An aspartate on a β-strand of the endoribonuclease YbeY forms hydrogen bonds with the backbone of an 82-residue minibinder, just where the binder's first helix begins. Around it, the target offers a phenylalanine, several aliphatic side chains and a scattering of arginines.

Target sequence: MSADRQSRSPRARSGVTIVVADPAWRRALPRPVGWVREVAQATLAAAGRMQDRLTVALADDQAVRVLNARYRGQDKPTNVLSFPSTDLAEGLGDIILARQTVLAEASRQGKPNAHHLAHLVAHGVLHLLGHDHARAGAAARMERLERRVLAGFAIPDPYRLPARTGWRAA

Starting binder: MTSELYTFFKAIYKAIKEAENKEEIEKLFGVLKKLYEAYMNDEEDDEVSDEEYEKNREEEKKRLRKLYEEIEKLFKKKKKKL

Modelled complex:
Amino acid sequence: MSADRQSRSPRARSGVTIVVADPAWRRALPRPVGWVREVAQATLAAAGRMQDRLTVALADDQAVRVLNARYRGQDKPTNVLSFPSTDLAEGLGDIILARQTVLAEASRQGKPNAHHLAHLVAHGVLHLLGHDHARAGAAARMERLERRVLAGFAIPDPYRLPARTGWRAA
Amino acid sequence: MTSELYTFFKAIYKAIKEAENKEEIEKLFGVLKKLYEAYMNDEEDDEVSDEEYEKNREEEKKRLRKLYEEIEKLFKKKKKKL
């Protein structure tokens, strides 16, 4: 694994913009803006795209539900939506996260909010870059990149979560 | 230098143009307004800044404000018709 962060100067620092549309995110994590930026930047670096620009909106279930209904035809919350741009001069696009759904998922899976959030951010960034998991080979490649990014933060493999086993010793 | 929220705003703009009921455009504009206010009222979360970065951010804010105002005008006009 290589360290893909090349320039950290304030002038070249951020093609990643974080918008906190739901202030409750600040109560869910100590430094949500910094954390999300670090994960998004690491994901871009792992994909060889450190110069690209994107926005992550930290929002609530209501906002995501409205968008999910319009663009997916499903009037229900989901954890993350990605809106890829068709004009690269405007960046890769935007990602929006649904706080209550993300937190509920982390709780059900028995993992820290920060870890689950990092996985979803990495996942959303890879979607903006054109990765998908519809075909088995593409899915394996995308999951490998996600695991690599998360391992750089000492986050356990999200595809091997203990909660899926459903058992535990007393 | 960054296209902050432009993809969302353009998508919502198109959705309001295409929508056929008042409740839908109110929900869509509500999301837009929330994102806009969060972005415009956001304080830089680190204290390191330089003049070039701040100028670029102000230009991005001006562009987004212009788009927001166009969408708001469309929303008000269309809400009256629906």

In the starting design, the binder's N-terminal loop lies against target T17, V19, R53 and T55. Its first helix runs from that aspartate, D94, past target F83 toward R70, and its second helix rests on target A63, V66 and L67. All structures and effects described here come from comparing computed models, and none is measured.

## Round 1: F8L

Binder F8, in the first helix, lies against target F83, D94, I95 and I96, and its backbone hydrogen-bonds to D94. Introducing F8L increases the predicted affinity, and the edit is carried forward. Leucine keeps the contacts with F83 and D94 but gives up I95 and I96. Elsewhere, new polar links join binder L5 to target D94, binder D46 to target R37, and binder E47 to target S14. The smaller side chain may let the binder settle more comfortably.

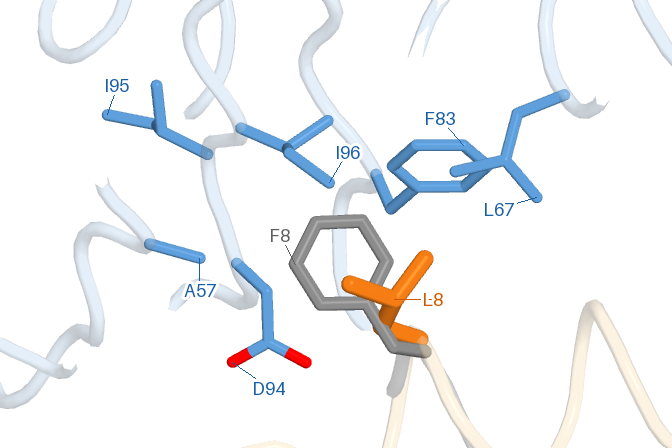
F8L, with the old side chain in gray, the new one in orange, and target residues including F83, D94 and I96 in blue. Each close-up shows one of several predicted models, with close polar atoms joined by dashes; the text follows the consensus of the predictions, so the two can differ.

## Round 2: L8Y

L8Y puts an aromatic ring back where leucine touches target F83 and D94. Think of it as a large downgrade to predicted binding, so L8 stays. The variant cannot be placed reliably on the target, which leaves its contacts unknown. Tyrosine may be too long, or its hydroxyl too polar, for this largely hydrophobic spot.

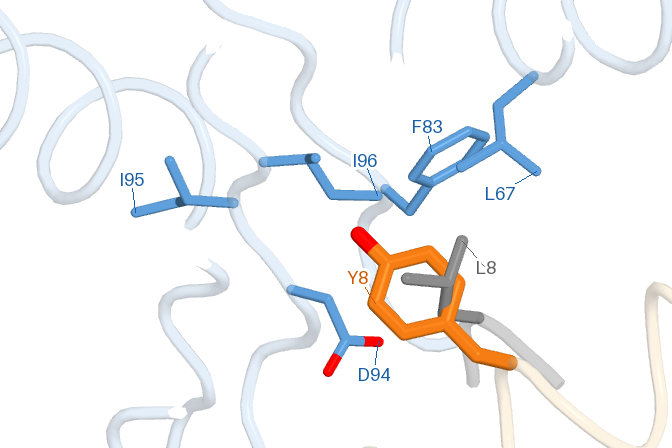
L8Y with target L67, F83, D94, I95 and I96.

## Round 3: E43R

E43R reverses the charge of a binder loop residue that forms a salt bridge with target R26. It yields a binder expected to grip about as firmly as the best design so far, and is not kept. The arginine finds no lasting partner, and binder E47 loses target S14 and R37, suggesting that these loop contacts contribute little.

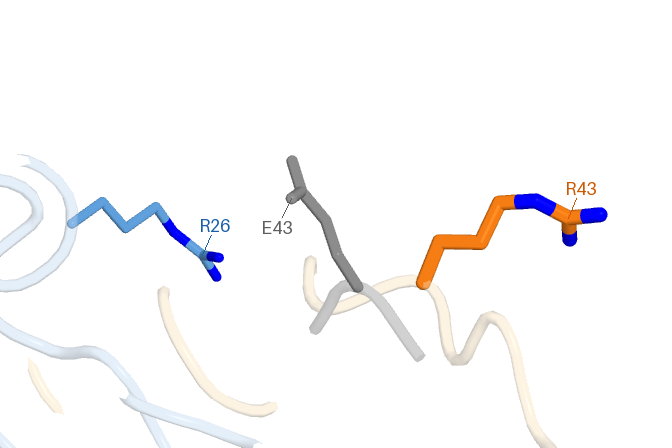
E43R with target R26.

## Round 4: Y6W, L8P, D46E

Binder Y6 only grazes target E90 and D94, L8 sits against target F83 and D94, and D46 pairs with target R37. For the Y6W, L8P and D46E variant, the modelled affinity declines sharply, and the edits are dropped. W6 meets target T55, P8 touches target F83, D94 and I96, and E46 has no stable partner. Binder E4 and L5 lose target T17 and V19, respectively. Proline lacks the amide hydrogen needed for the backbone bond to D94, which makes it a plausible cause, though its effect is not isolated.

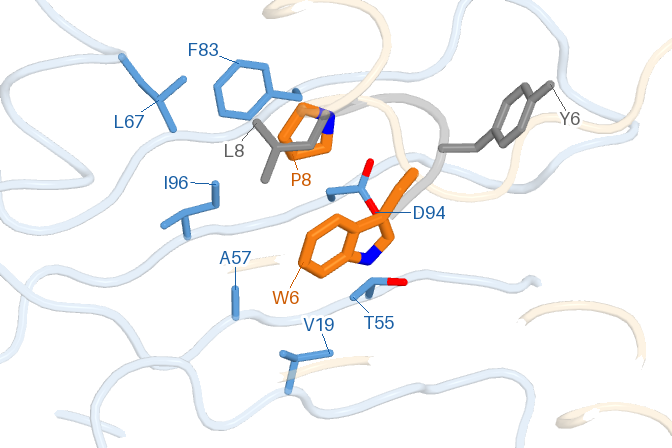
L8P and Y6W among target residues including T55, F83, D94 and I96.

## Round 5: K14R, E24A, D50N

Binder E24, in the second helix, forms a salt bridge with target R70, whereas K14 and D50 have no regular partner. Introducing K14R, E24A and D50N greatly decreases the computed affinity, and none is retained. None of the new residues holds the target, and binder E47 loses target S14, although binder L8 gains target L67. Losing the R70 bridge is the most visible explanation, but the other edits may share the cost.

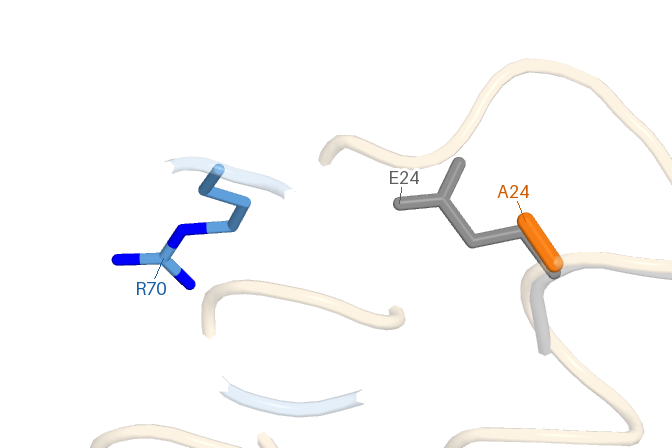
E24A with target R70.

## Round 6: K14T, A15V, K27E

Binder A15 touches target R70 and K27 touches target V66, while K14 makes no lasting contact. Think of K14T, A15V and K27E together as a downgrade to predicted binding, and the set is discarded. T14 remains free, V15 still meets R70, and E27 keeps V66 while adding a salt bridge to target R65. These contacts do not explain the decline. One possibility is that adjacent β-branched residues, threonine and valine, destabilize the first helix.

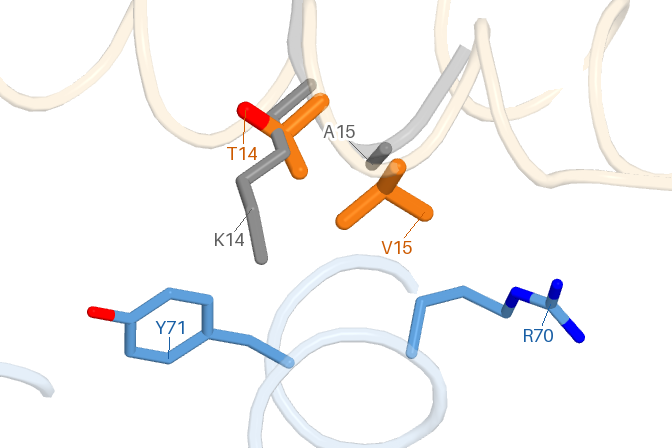
A15V and K14T with target R70 and Y71.

## Round 7: E60Q

Binder E60, in the third helix, pairs with target R53. E60Q yields a binder predicted to hold the target about as firmly as the best design so far, and is not adopted. The neutral glutamine loses the salt bridge, while binder V48 picks up target P10. An exposed ion pair may gain little over contact with water.

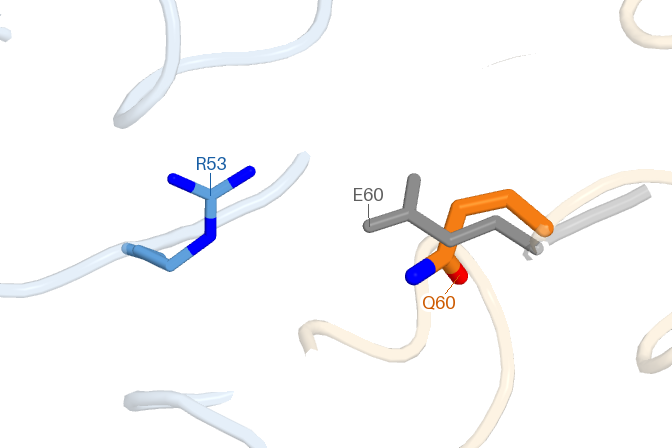
E60Q with target R53.

## Round 8: K34E

Binder K34, in the second helix, forms a salt bridge with target D60. For the K34E variant, the computed affinity holds steady, and K34 remains. The glutamate now sits near the like charge of D60 at no evident cost, perhaps because solvent screens the pair.

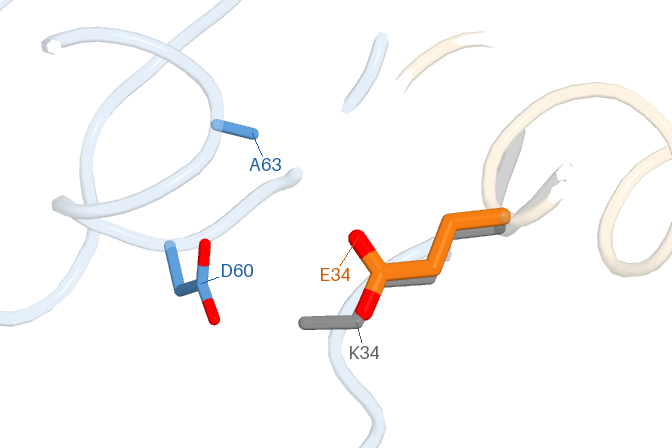
K34E with target D60 and A63.

## Round 9: E24Q, E43F, D46Q

Binder E24, E43 and D46 pair with target R70, R26 and R37, respectively. Introducing E24Q, E43F and D46Q decreases the predicted affinity, so the acids stay. Q24 only brushes R70, the other new residues have no steady partner, and binder E47 lets go of target S14 and R37. As in round 5, a decline accompanies the loss of charge at position 24, which implicates the R70 bridge without singling it out.

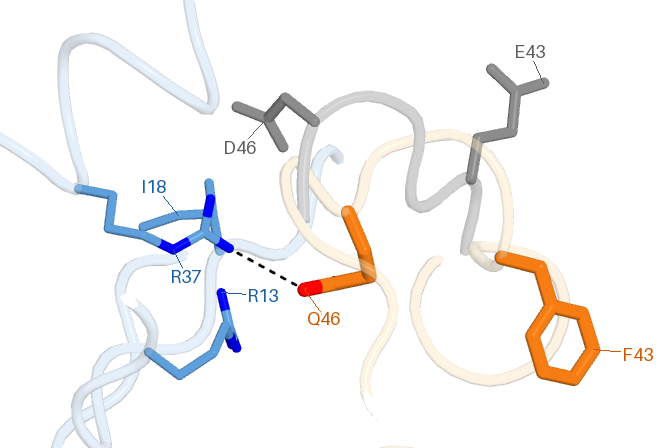
D46Q and E43F with target R13, I18 and R37, the old binder superposed on the new pose.

## Round 10: T2A, E4P, A15M

In the binder's N-terminal loop, T2 touches target R53, while E4 hydrogen-bonds to target T17 and pairs with R53. Binder A15 rests on target R70. Think of T2A, E4P and A15M as an upgrade to modelled binding, and all three join F8L in the best design so far.

A2 touches target R53 and E90 and makes backbone hydrogen bonds with R53 and A89. P4 lies on target T17 and T55. M15 reaches across target L67, R70 and Y71, although binder A11 loses its hydrogen bond to Y71. Proline may stiffen the loop, and the flexible methionine may cover more hydrophobic surface, but the credit cannot be divided.

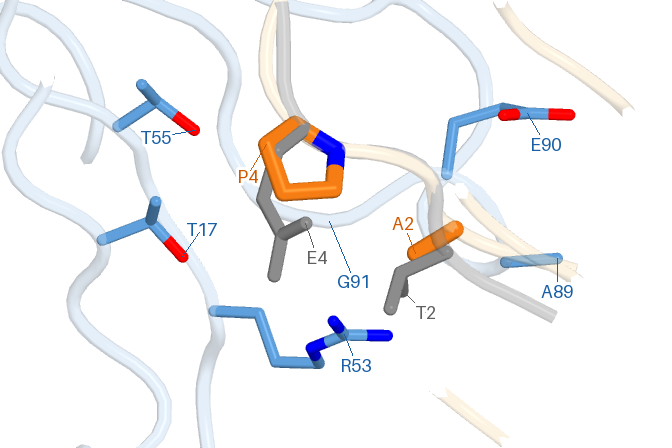
T2A and E4P with target residues including T17, R53, T55, A89 and E90.

## Round 11: E47V

Binder E47 lies against target R13, hydrogen-bonds to target S14 and forms a salt bridge with target R37. E47V yields a binder expected to grip about as firmly as the best design so far, and is set aside. Valine merely skims target R11, A12 and R37, and binder D45 also loses its bridge to R37. Even a well-connected residue in this loop seems dispensable.

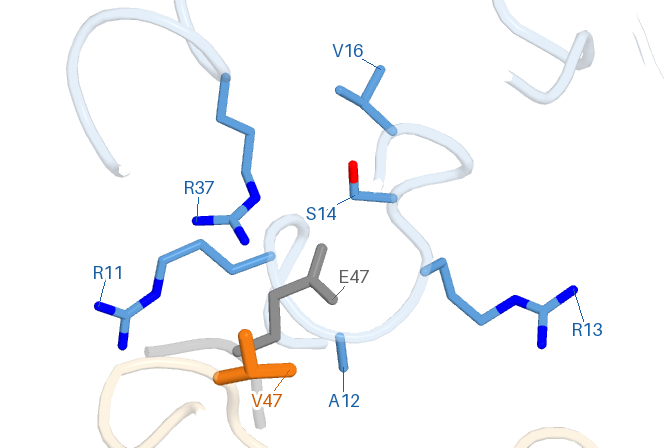
E47V with target residues including R13, S14 and R37.

## Round 12: D46G

The neighbouring binder residue, D46, also pairs with target R37. For the D46G variant, the predicted affinity holds steady, and the edit is not kept. Glycine makes no lasting contact, and binder A2 loses its hydrogen bond to target R53. The nearby binder acids D45 and E47 may be enough to satisfy R37.

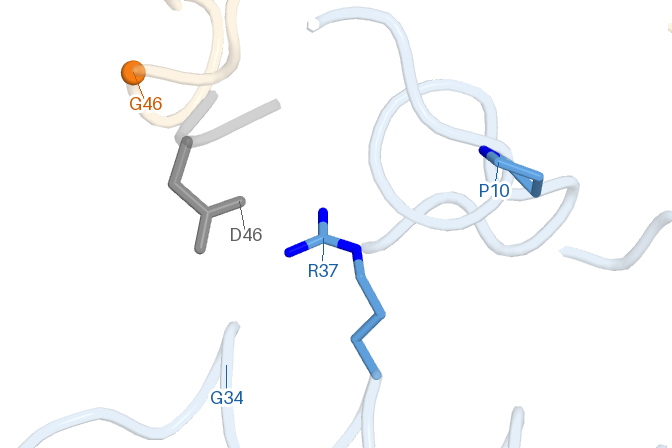
D46G with target P10, G34 and R37.

## Round 13: N56E

Binder N56, in the third helix, has no regular contact with the target. Introducing N56E leaves the modelled affinity essentially unchanged, so N56 stays. Binder E56 and E60 both form salt bridges with target R13, while binder A2 loses its hydrogen bond to target R53. R13 lies in a loop whose mobility may limit the value of such pairs.

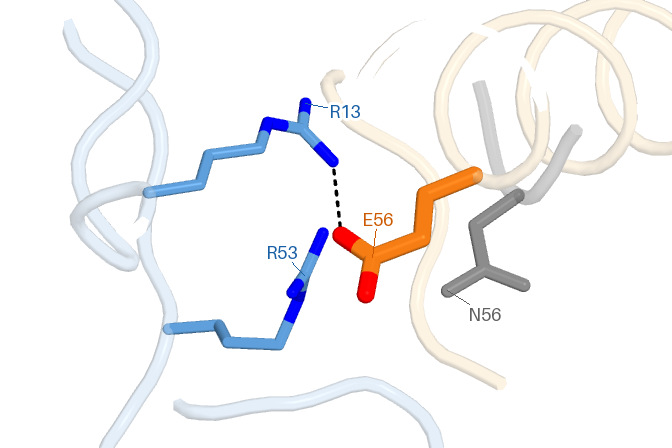
N56E with target R13 and R53.

## Round 14: Y6N, K34L, D45E

Binder Y6 grazes target E90 and D94, K34 meets target A21 and D60, and D45 pairs with target R37. Think of Y6N, K34L and D45E as jointly neutral for predicted binding, and none is carried forward. N6 brushes D94, L34 keeps only A21, and E45 has no stable partner. Binder A2 loses some contacts, and the backbone bond of binder L5 moves from target D94 to T55. These positions appear tolerant, unless opposing effects cancel.

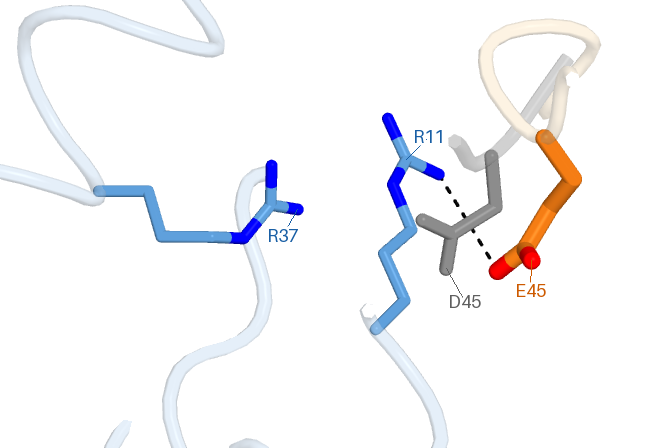
D45E with target R11 and R37.

## Round 15: T7P, K27E, N56E

Binder T7 touches target F83, S85 and G93 and bonds to D94 through its backbone. Binder K27 rests on target V66, and N56 is free. Combining T7P, K27E and N56E yields a binder computed to grip about as firmly as the best design so far, which stays in place.

P7 touches target S85, G93 and D94 but loses F83 and the backbone bond. E27 adds a bridge to target R65, and E56 finds no steady partner. Proline often suits the start of a helix, which may offset the lost bond. The tolerance of K27E here also hints that the decline in round 6 stems from position 14 or 15.

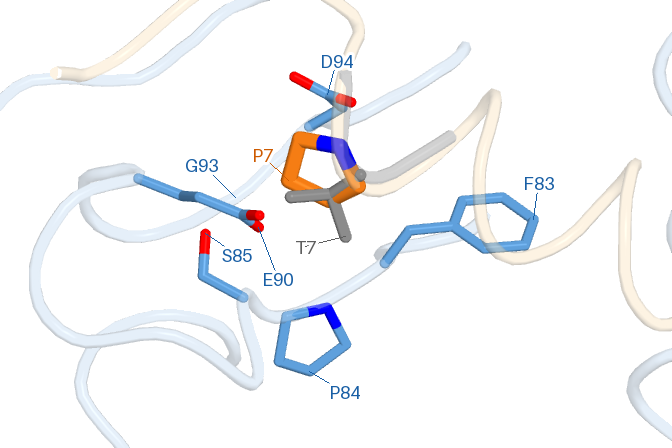
T7P with target residues including F83, S85, G93 and D94.

## Round 16: D45E

D45E, now alone, lengthens a binder acid that pairs with target R37. For this variant, the predicted affinity holds steady, and the edit is not retained. E45 pairs with target R26 instead, and binder D46 loses R37, suggesting that the loop can trade arginine partners at little cost.

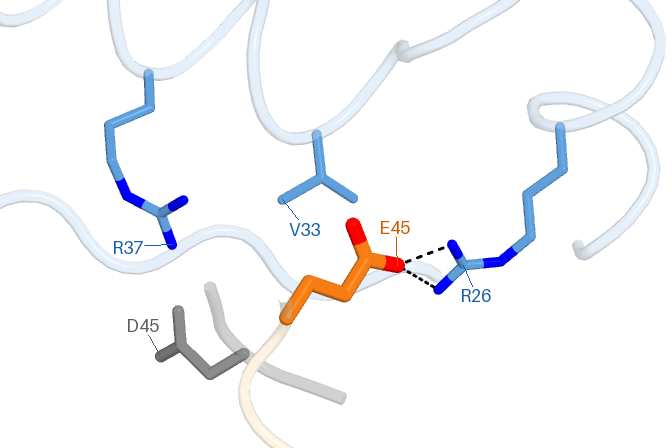
D45E with target R26, V33 and R37.

## What the target favors

The best design overall carries T2A, E4P, F8L and A15M. Its interface is modelled with confidence, and it is predicted to bind far better than the starting design.

Final binder: MASPLYTLFKAIYKMIKEAENKEEIEKLFGVLKKLYEAYMNDEEDDEVSDEEYEKNREEEKKRLRKLYEEIEKLFKKKKKKL

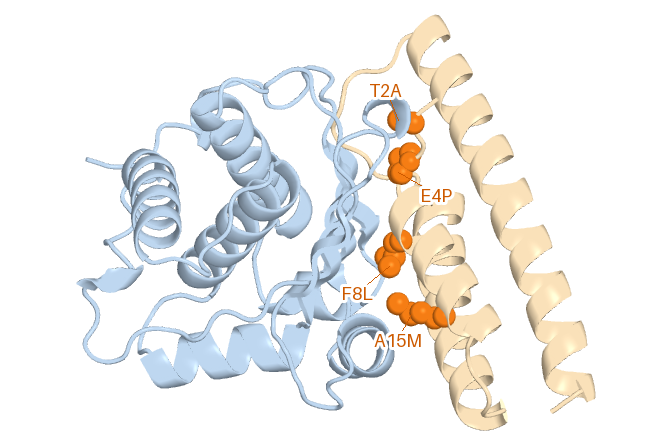
The whole final complex, with the target in pale blue, the binder in pale orange, and side chains that differ from the start as orange spheres.

The predictions favor an interface built around the binder's first helix. The clearest preference is at position 8, against target F83 and D94, where leucine does better than phenylalanine and keeps the backbone bond to D94. Tyrosine is best avoided there, and probably proline too. Alanine at 2, proline at 4 and methionine at 15 are favored as a group, with the methionine covering target L67, R70 and Y71. Nearby, the hydrophobic binder residues I12, L28 and V31 cover the patch around target V66 and L67, though no edit tests them.

Among the charges, an acid at binder position 24, facing target R70, seems most worth keeping, and β-branched residues at both 14 and 15 seem worth avoiding. Both inferences rest on combined edits. Salt bridges from binder positions 34, 43, 45 to 47, 56 and 60 can individually come or go with little predicted effect. The predictions therefore favor well-fitted nonpolar side chains and backbone hydrogen bonds at the core of the site over additional ion pairs around its edge.